The target is the sulfurtransferase complex subunit TusB from Alteromonadaceae.

Target sequence: MIIFITTSKSNDVQQRYLRNAETLNIPVILRGNGVYQYSELQNGDFPLYVLADDAVCRGVNCDESDLISHIDVIRFTQQYGKWIVL

Starting nanobody, numbered sequentially along the chain: EVQLVESGGGLVQAGGSLRLSCAASGFTFSSSNTTWYRQAPGKEREWVAAIRKNGFILYADSVKGRFTISRDNSKNTVYLQMNSLKPEDTAVYYCNVFFRASGGSNNFYWGQGTQVTVSS

Here is the predicted structure of the unmutated complex.
Amino acid sequence: MIIFITTSKSNDVQQRYLRNAETLNIPVILRGNGVYQYSELQNGDFPLYVLADDAVCRGVNCDESDLISHIDVIRFTQQYGKWIVL
Amino acid sequence: EVQLVESGGGLVQAGGSLRLSCAASGFTFSSSNTTWYRQAPGKEREWVAAIRKNGFILYADSVKGRFTISRDNSKNTVYLQMNSLKPEDTAVYYCNVFFRASGGSNNFYWGQGTQVTVSS
């Protein structure tokens, strides 16, 4: 499973899924307005990725090693087969 | 260079036991979160057991009481002891690792998998 975060502010549902990501190594992908959560999540104990186009478009600075392309997102969805959009 | 190598799979009769190993190089399991996943033909990959760097352990309901995950930091190896095996446990078993290096970078890796086949 993959977790997409698309909102600029965290909520209780997102925090519950992030605890599962921490336990089970579930990848978390920030996209859309979710990129604004990068500074708070970048040191989280789960795999964290940011869609580069969405970060650039919004002026959000991210560690280059955390940036992924649209092709990488497709690869993730093909590998995992399931995702949730939060 | 990071490598994960699973071993210990094979063919076993129902009710039997196997012990899987995941040996690592290029990082330490003591600083990492490890999850065993499995994938049967035509099914999606599912988590089985997890061990966090702080030692917290979790099992999927389908294996609870039969499988035991453990870590030997001196050998840099994580194990999955599988007892009372059933045909439905037949799958490729994968070791999956996450750790965040100093400096904050993602380190997220999969092994190549080891086949477990349980005959009735």

All structures and effects here are computed, and none has been measured.

Trial 1 makes the binder mutations Leu58→Val/Val97→Trp/Phe98→Val. In this variant, the predicted hold on the target is far weaker than that of the starting design, our baseline. Originally, Leu58 in CDR2 rests on target Thr23, while in CDR3 Val97 grazes target Asn25 and Phe98 lies against target Asn25, Asp45, Phe46 and Pro47. The variant has no reliable pose, and we cannot separate the smaller side chains from the added bulk.

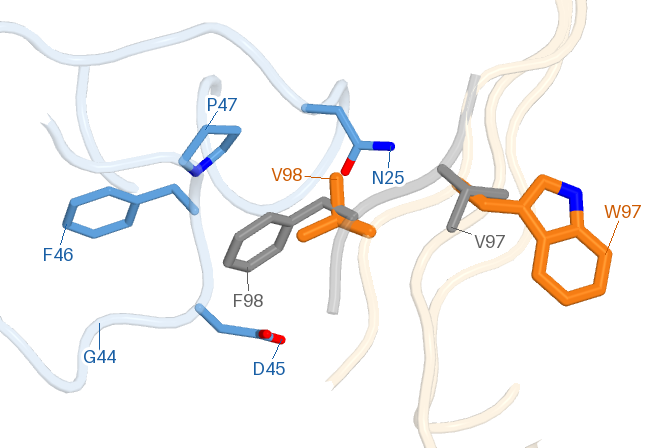
Phe98→Val and Val97→Trp on the baseline pose near target Asn25 and Asp45 to Pro47, with old side chains gray, new ones orange and target residues blue. Each close-up shows one of several predicted models, with close polar atoms joined by dashes; the text follows the consensus of the predictions, so the two can differ.

Trial 2 makes Lys53→His in CDR2. The predicted consequence is preserved binding. A salt bridge to target Asp45 becomes a hydrogen bond, so a full positive charge seems unnecessary here, perhaps because binder Arg52 also pairs with that aspartate. The baseline keeps lysine.

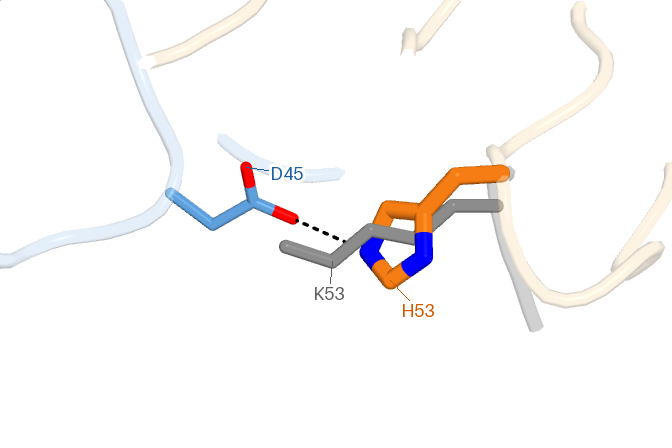
Lys53→His beside target Asp45.

Trial 3 makes Phe98→Ile/Arg100→Leu/Asn106→Phe, all in CDR3. With these in place, the binder is predicted to fall far short of the baseline. Arg100 normally hydrogen-bonds to the backbone of target Gln42, Gly44 and Phe46, and Asn106 to target Asp66 and the Leu48 backbone. Hydrocarbon side chains cannot supply such bonds, and the ring at 98 is gone too. No dependable pose emerges.

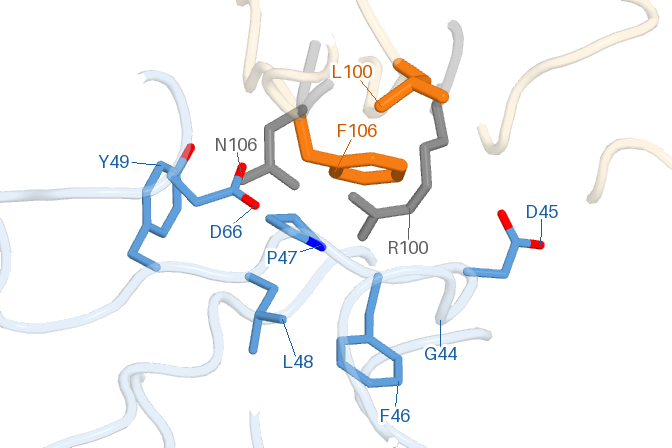
Asn106→Phe and Arg100→Leu on the baseline pose, near target Gly44 to Tyr49 and Asp66.

Trial 4 makes Phe108→Met in CDR3. Predicted recognition of the target is poorer. The phenylalanine touches target Asn25, Pro27, Pro47 and Tyr80, whereas methionine keeps only the prolines. A flexible chain may simply fit this spot less well.

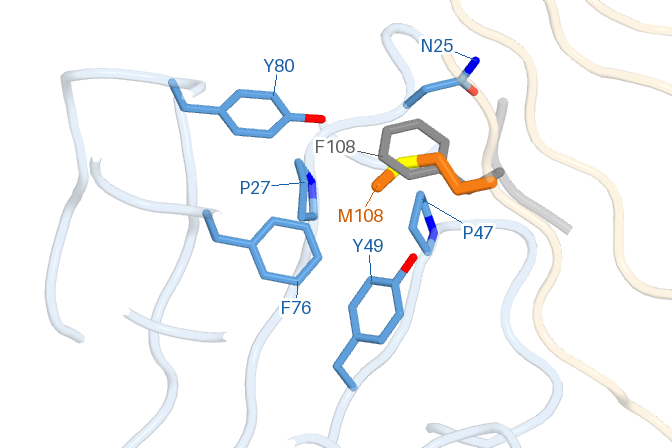
Phe108→Met among target Asn25, Pro27, Pro47 and Tyr80.

Trial 5 makes Phe98→Asn alone. Predicted affinity falls sharply relative to the baseline. A small polar amide replaces the ring that covers target Asn25, Asp45, Phe46 and Pro47, and the binder can no longer be placed with confidence. We can infer that this broad packing surface helps anchor the complex.

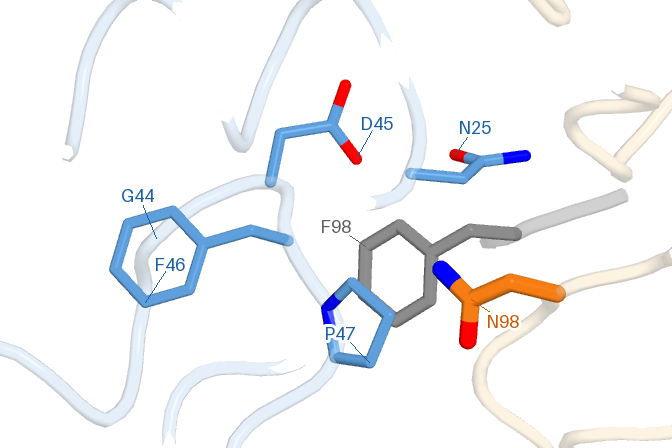
Phe98→Asn facing target Asn25 and Gly44 to Pro47.

Trial 6 makes Arg100→Asn. The modelled hold on the target is much weaker. Arginine lies against target Asn43 and reaches the surrounding backbone, where carbonyl oxygens suit its positively charged tip. Asparagine can also donate hydrogen bonds, yet gives no reliable pose, which suggests that length or charge matters.

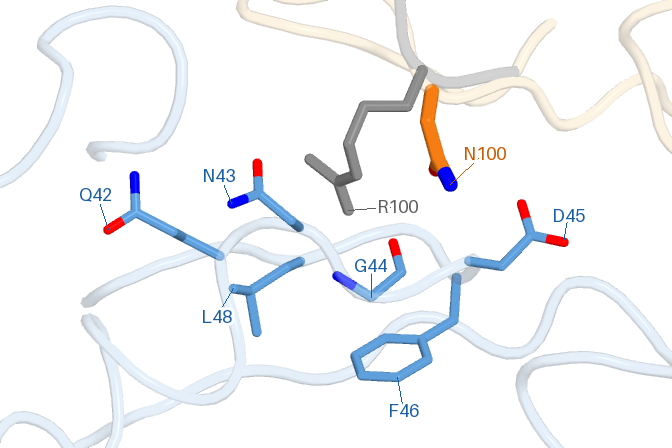
Arg100→Asn on the baseline pose, beside target Gln42 to Phe46.

Trial 7 makes Asn33→Asp/Thr35→Val/Phe98→Ser. The predicted consequence is greatly weakened binding. In CDR1, Asn33 hydrogen-bonds to target Asp45 and, through its backbone, to target Asn25, while Thr35 brushes target Thr23 to Asn25. Aspartate at 33 would put like charges together, but losing the Phe98 ring could alone explain why no settled pose is found.

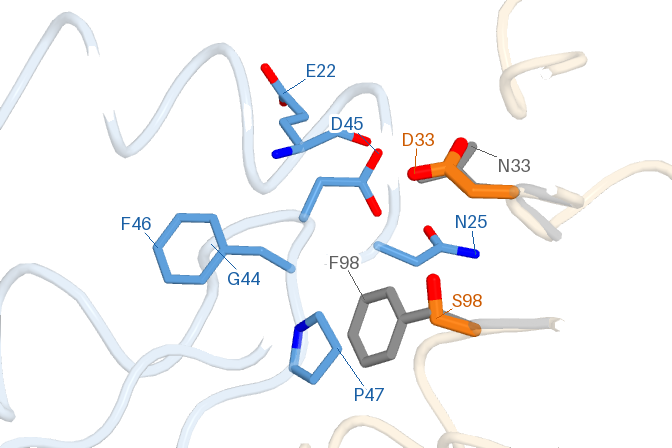
Phe98→Ser and Asn33→Asp on the baseline pose, near target Glu22, Asn25, Asp45 and Pro47.

Trial 8 makes Lys53→His/Phe108→Leu. With this pair in place, the binder is predicted to outbind the baseline. His53 again hydrogen-bonds to target Asp45, and Leu108 keeps only target Pro47 from the phenylalanine's partners. Histidine alone was neutral, which points to leucine or the combination, though the reduced contacts do not explain the gain. Both mutations enter the baseline.

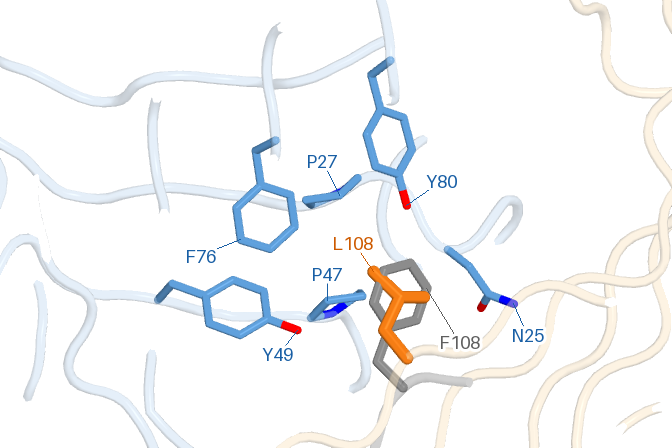
Phe108→Leu near target Pro27, Pro47 and Tyr80.

Trial 9 makes Asn33→Asp/Thr35→Phe/Phe98→Met. Predicted recognition is far poorer, and the pose is uncertain. Thr35 now sits against target Leu24, where a ring may not fit. Asp33 again risks repelling target Asp45, and methionine lacks the flat face of Phe98. Any of these could be responsible.

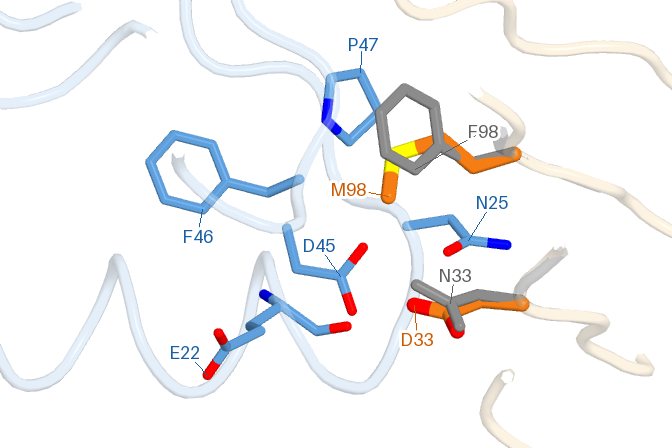
Phe98→Met and Asn33→Asp on the baseline pose, near target Glu22, Asn25, Asp45 and Pro47.

Trial 10 makes Phe98→Trp/Arg100→Thr. Predicted affinity drops steeply. Tryptophan meets the same target residues as phenylalanine, but threonine loses the arginine's backbone hydrogen bonds and finds no lasting partner. The binder shifts, and its Asn33 lets go of target Asp45. Trial 6 makes the missing arginine a likely cause, although the larger ring may contribute.

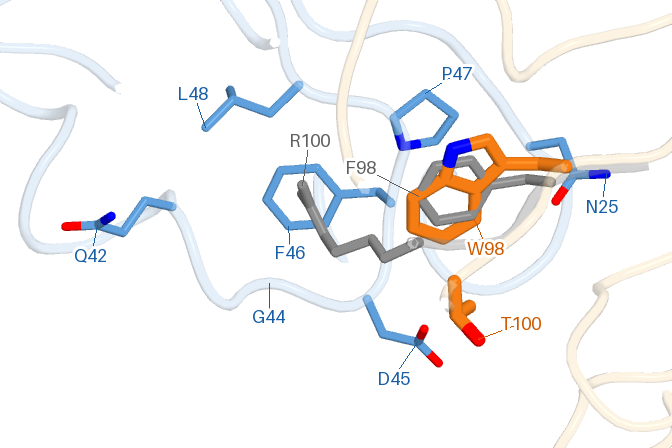
Phe98→Trp and Arg100→Thr against target Asn25, Gln42 and Gly44 to Leu48.

Trial 11 makes Ala50→Ser/Ser105→Ala/Leu108→Ile. The predicted hold on the target is weaker. Ser50 in CDR2 gains a hydrogen bond to the target Thr23 backbone, position 105 still only skims target Ser65, and Ile108 adds target Pro27 and Tyr49 to Pro47. Binder Arg52 also gains a bond to the target Glu22 backbone. However, binder Asn96 loses its backbone bond to target Asn25, and Phe98 leaves target Asp45. The new contacts apparently fail to repay these losses.

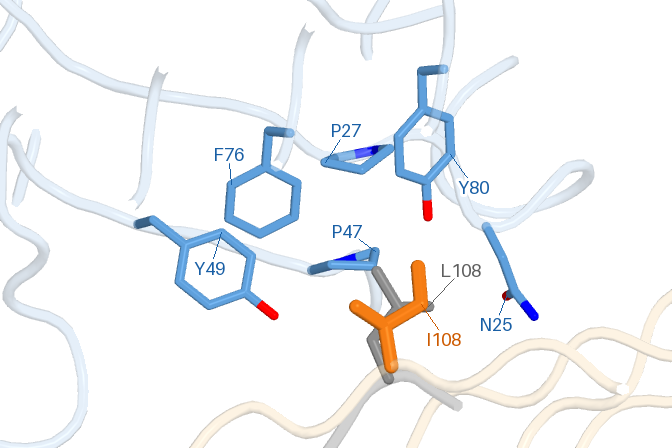
Leu108→Ile among target Pro27, Pro47 and Tyr49.

Trial 12 makes Leu58→Tyr in CDR2. The predicted consequence is strengthened binding. Both side chains rest on Thr23 in a target helix, and the aromatic ring plausibly covers it better. The gain comes even though binder Arg100 loses its bond to the target Gln42 backbone. Tyr58 joins the baseline.

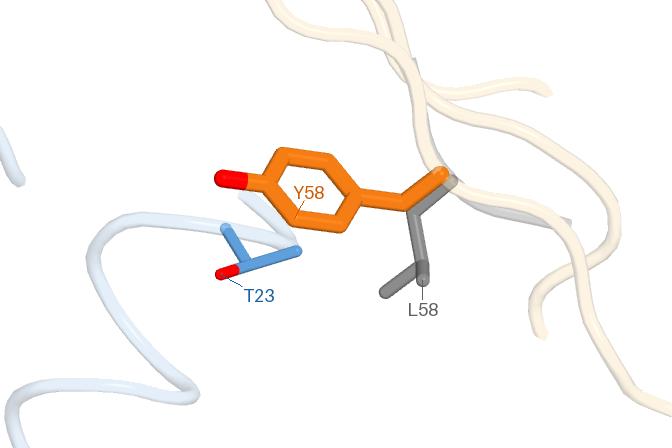
Leu58→Tyr against target Thr23.

Trial 13 makes Ser31→Thr/Asn33→Thr/Asn106→Gln. With these in place, the binder is predicted to underperform the baseline by a wide margin. Position 31 has no stable target contact either way. Thr33 keeps the backbone bond to target Asn25 and packs against it, but gives up target Asp45. Gln106 retains the asparagine's hydrogen bonds while its packing moves from target Tyr49 to Leu48. Elsewhere, binder Arg100 regains target Gln42 and Asn43, but Thr35 leaves target Leu24, Arg52 stops packing on target Glu22, and Asn96 loses its backbone bond to target Asn25. The cost may lie in this scattered loosening.

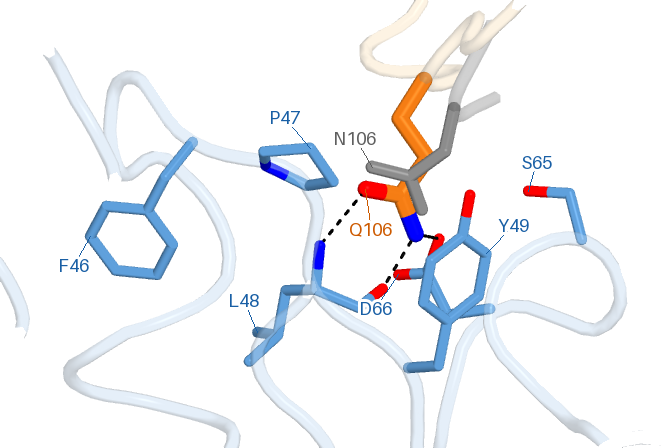
Asn106→Gln beside target Pro47, Leu48, Tyr49 and Asp66.

Trial 14 makes Asn33→Arg/Asn96→Tyr/Ser105→Gln. Predicted recognition is much poorer, with no trustworthy pose. Binder Asn33 and Asn96 both hydrogen-bond to target Asn25, and larger replacements could crowd it. Ser105, which only grazes target Ser65, seems a less likely cause.

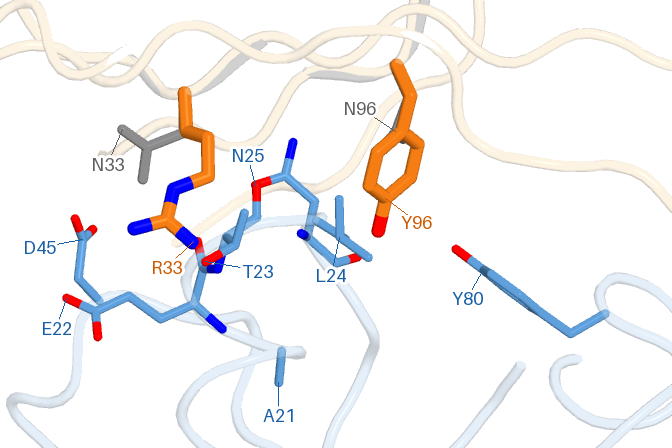
Asn33→Arg and Asn96→Tyr on the baseline pose, near target Glu22 to Asn25 and Asp45.

Trial 15 makes Asn106→Gln alone. Predicted affinity stays about level. The longer amide still bonds to target Asp66 and the Leu48 backbone, and trades packing on target Tyr49 for Leu48. By itself, then, it does not account for trial 13. The baseline keeps asparagine.

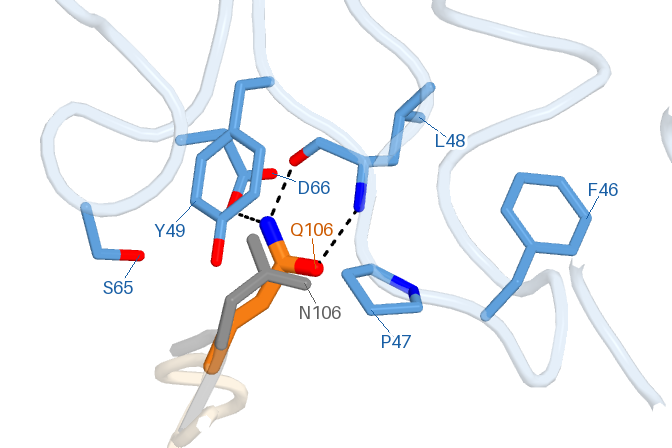
Asn106→Gln near target Pro47 to Tyr49 and Asp66.

Trial 16 makes Ala101→Asp/Asn106→Gln in CDR3. The predicted hold is essentially unchanged, and the baseline stays. Neither residue at 101 engages the target, while Gln106 keeps its hydrogen bonds and lies along target Pro47 to Tyr49. Notice that binder Arg100 loses its backbone bonds to target Gly44 and Phe46 at no evident net cost. Those bonds are therefore probably not the whole reason arginine matters.

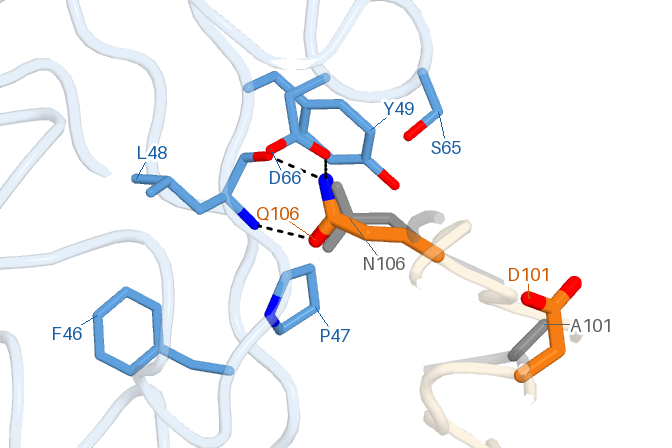
Asn106→Gln and Ala101→Asp, shown with target Phe46 to Tyr49, Ser65 and Asp66.

Trial 17 makes Asn33→Ile/Tyr58→Ser/Arg100→Ile. The predicted consequence is severely weakened binding, without a credible pose. The isoleucine side chains cannot hydrogen-bond to target Asp45 or the neighbouring backbone, and serine offers target Thr23 little cover. The shares cannot be separated, though losing arginine was enough in trial 6.

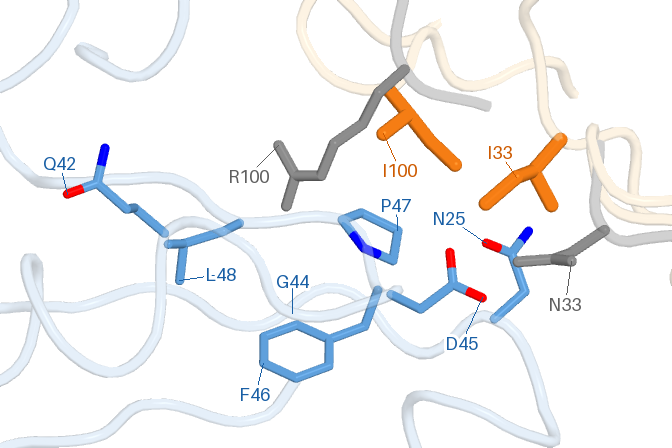
Arg100→Ile and Asn33→Ile near target Asn25, Gln42 and Gly44 to Phe46.

Trial 18 makes Phe29→Val/Asn33→Thr/Ser102→Gly. With these in place, the binder is predicted to outperform the baseline. Thr33 again exchanges the bond to target Asp45 for packing on target Asn25, keeping its backbone bond. Binder His53 now also packs against target Asp45, while Arg52 loses its packing on target Glu22. Positions 29 and 102 make no steady target contact, but might influence the shapes of CDR1 and CDR3. Since Thr33 also appeared in trial 13, its value may depend on context, and no single mutation earns the credit. All three are carried forward.

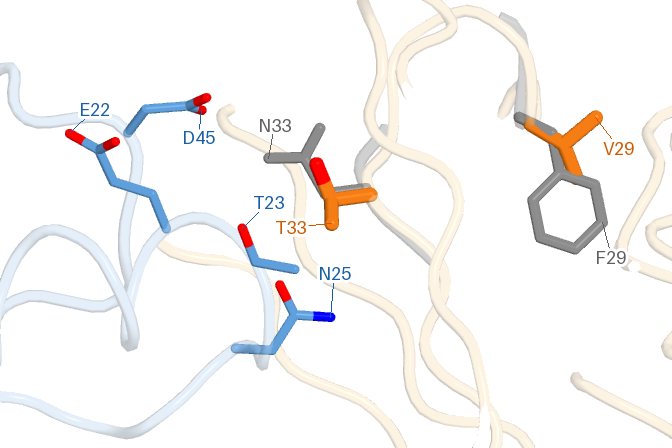
Asn33→Thr and Phe29→Val, shown with target Glu22, Thr23, Asn25 and Asp45.

Trial 19 makes Ser31→Thr/Asn106→Gln. Predicted recognition is poorer. Gln106 keeps the hydrogen bonds but loses packing on target Tyr49, and Thr31 still has no steady target partner. Glutamine was neutral on the previous baseline, so suspicion falls on Thr31, also present in trial 13, or on the changed background. The contacts do not settle it.

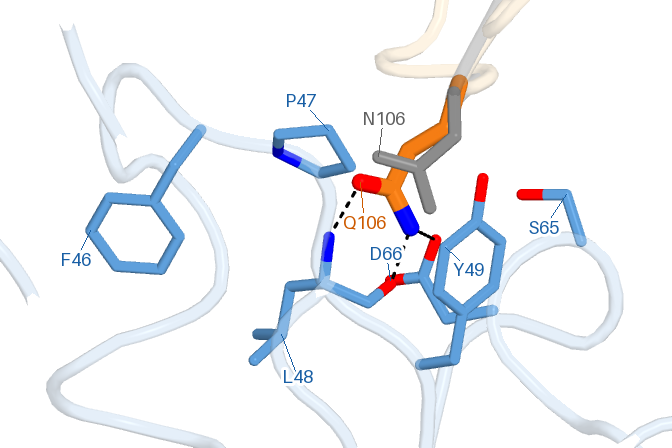
Asn106→Gln alongside target Pro47, Leu48, Tyr49 and Asp66.

The best design is that of trial 18, carrying Phe29→Val/Asn33→Thr/Lys53→His/Leu58→Tyr/Ser102→Gly/Phe108→Leu. It has a confidently modelled interface and is predicted to bind far better than the start.

Final sequence: EVQLVESGGGLVQAGGSLRLSCAASGFTVSSSTTTWYRQAPGKEREWVAAIRHNGFIYYADSVKGRFTISRDNSKNTVYLQMNSLKPEDTAVYYCNVFFRAGGGSNNLYWGQGTQVTVSS

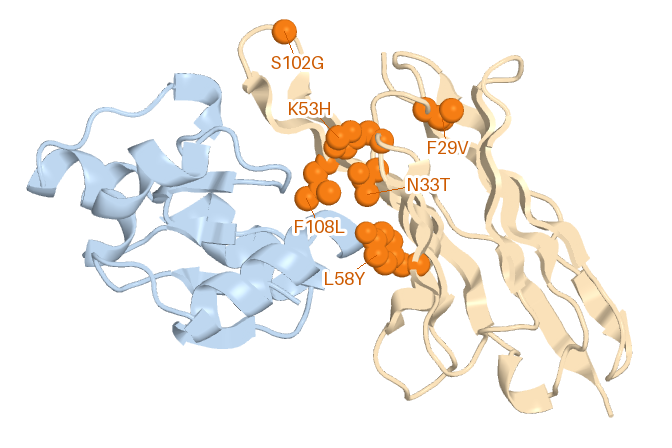
The whole final complex, with the target pale blue, the binder pale orange and the side chains that differ from the start as orange spheres.

Against TusB, the predictions favor a binder that grips Asn25 and the loop from Gly44 to Pro47. In CDR3, that means phenylalanine at 98 for broad packing, the long, charged arginine at 100, and an amide at 106 to reach target Asp66 and the Leu48 backbone. Compact polar residues, Thr33 and Asn96, suit target Asn25. Binder Arg52 pairs with target Glu22 and Asp45, with histidine an adequate hydrogen-bond partner at 53. Tyrosine is favored at 58 over target Thr23, and leucine serves at 108 against target Pro47. The framework contacts remain, though untested: binder Tyr37 and Trp47 meet target Leu24, Glu44 pairs with target Lys82, and Trp110 meets target Tyr80.

The predictions argue most clearly against replacing binder Phe98 or Arg100, and also disfavor methionine at 108. Charge at 33, bulk at 35 or 96, and threonine at 31 deserve caution, although each was seen only alongside other mutations.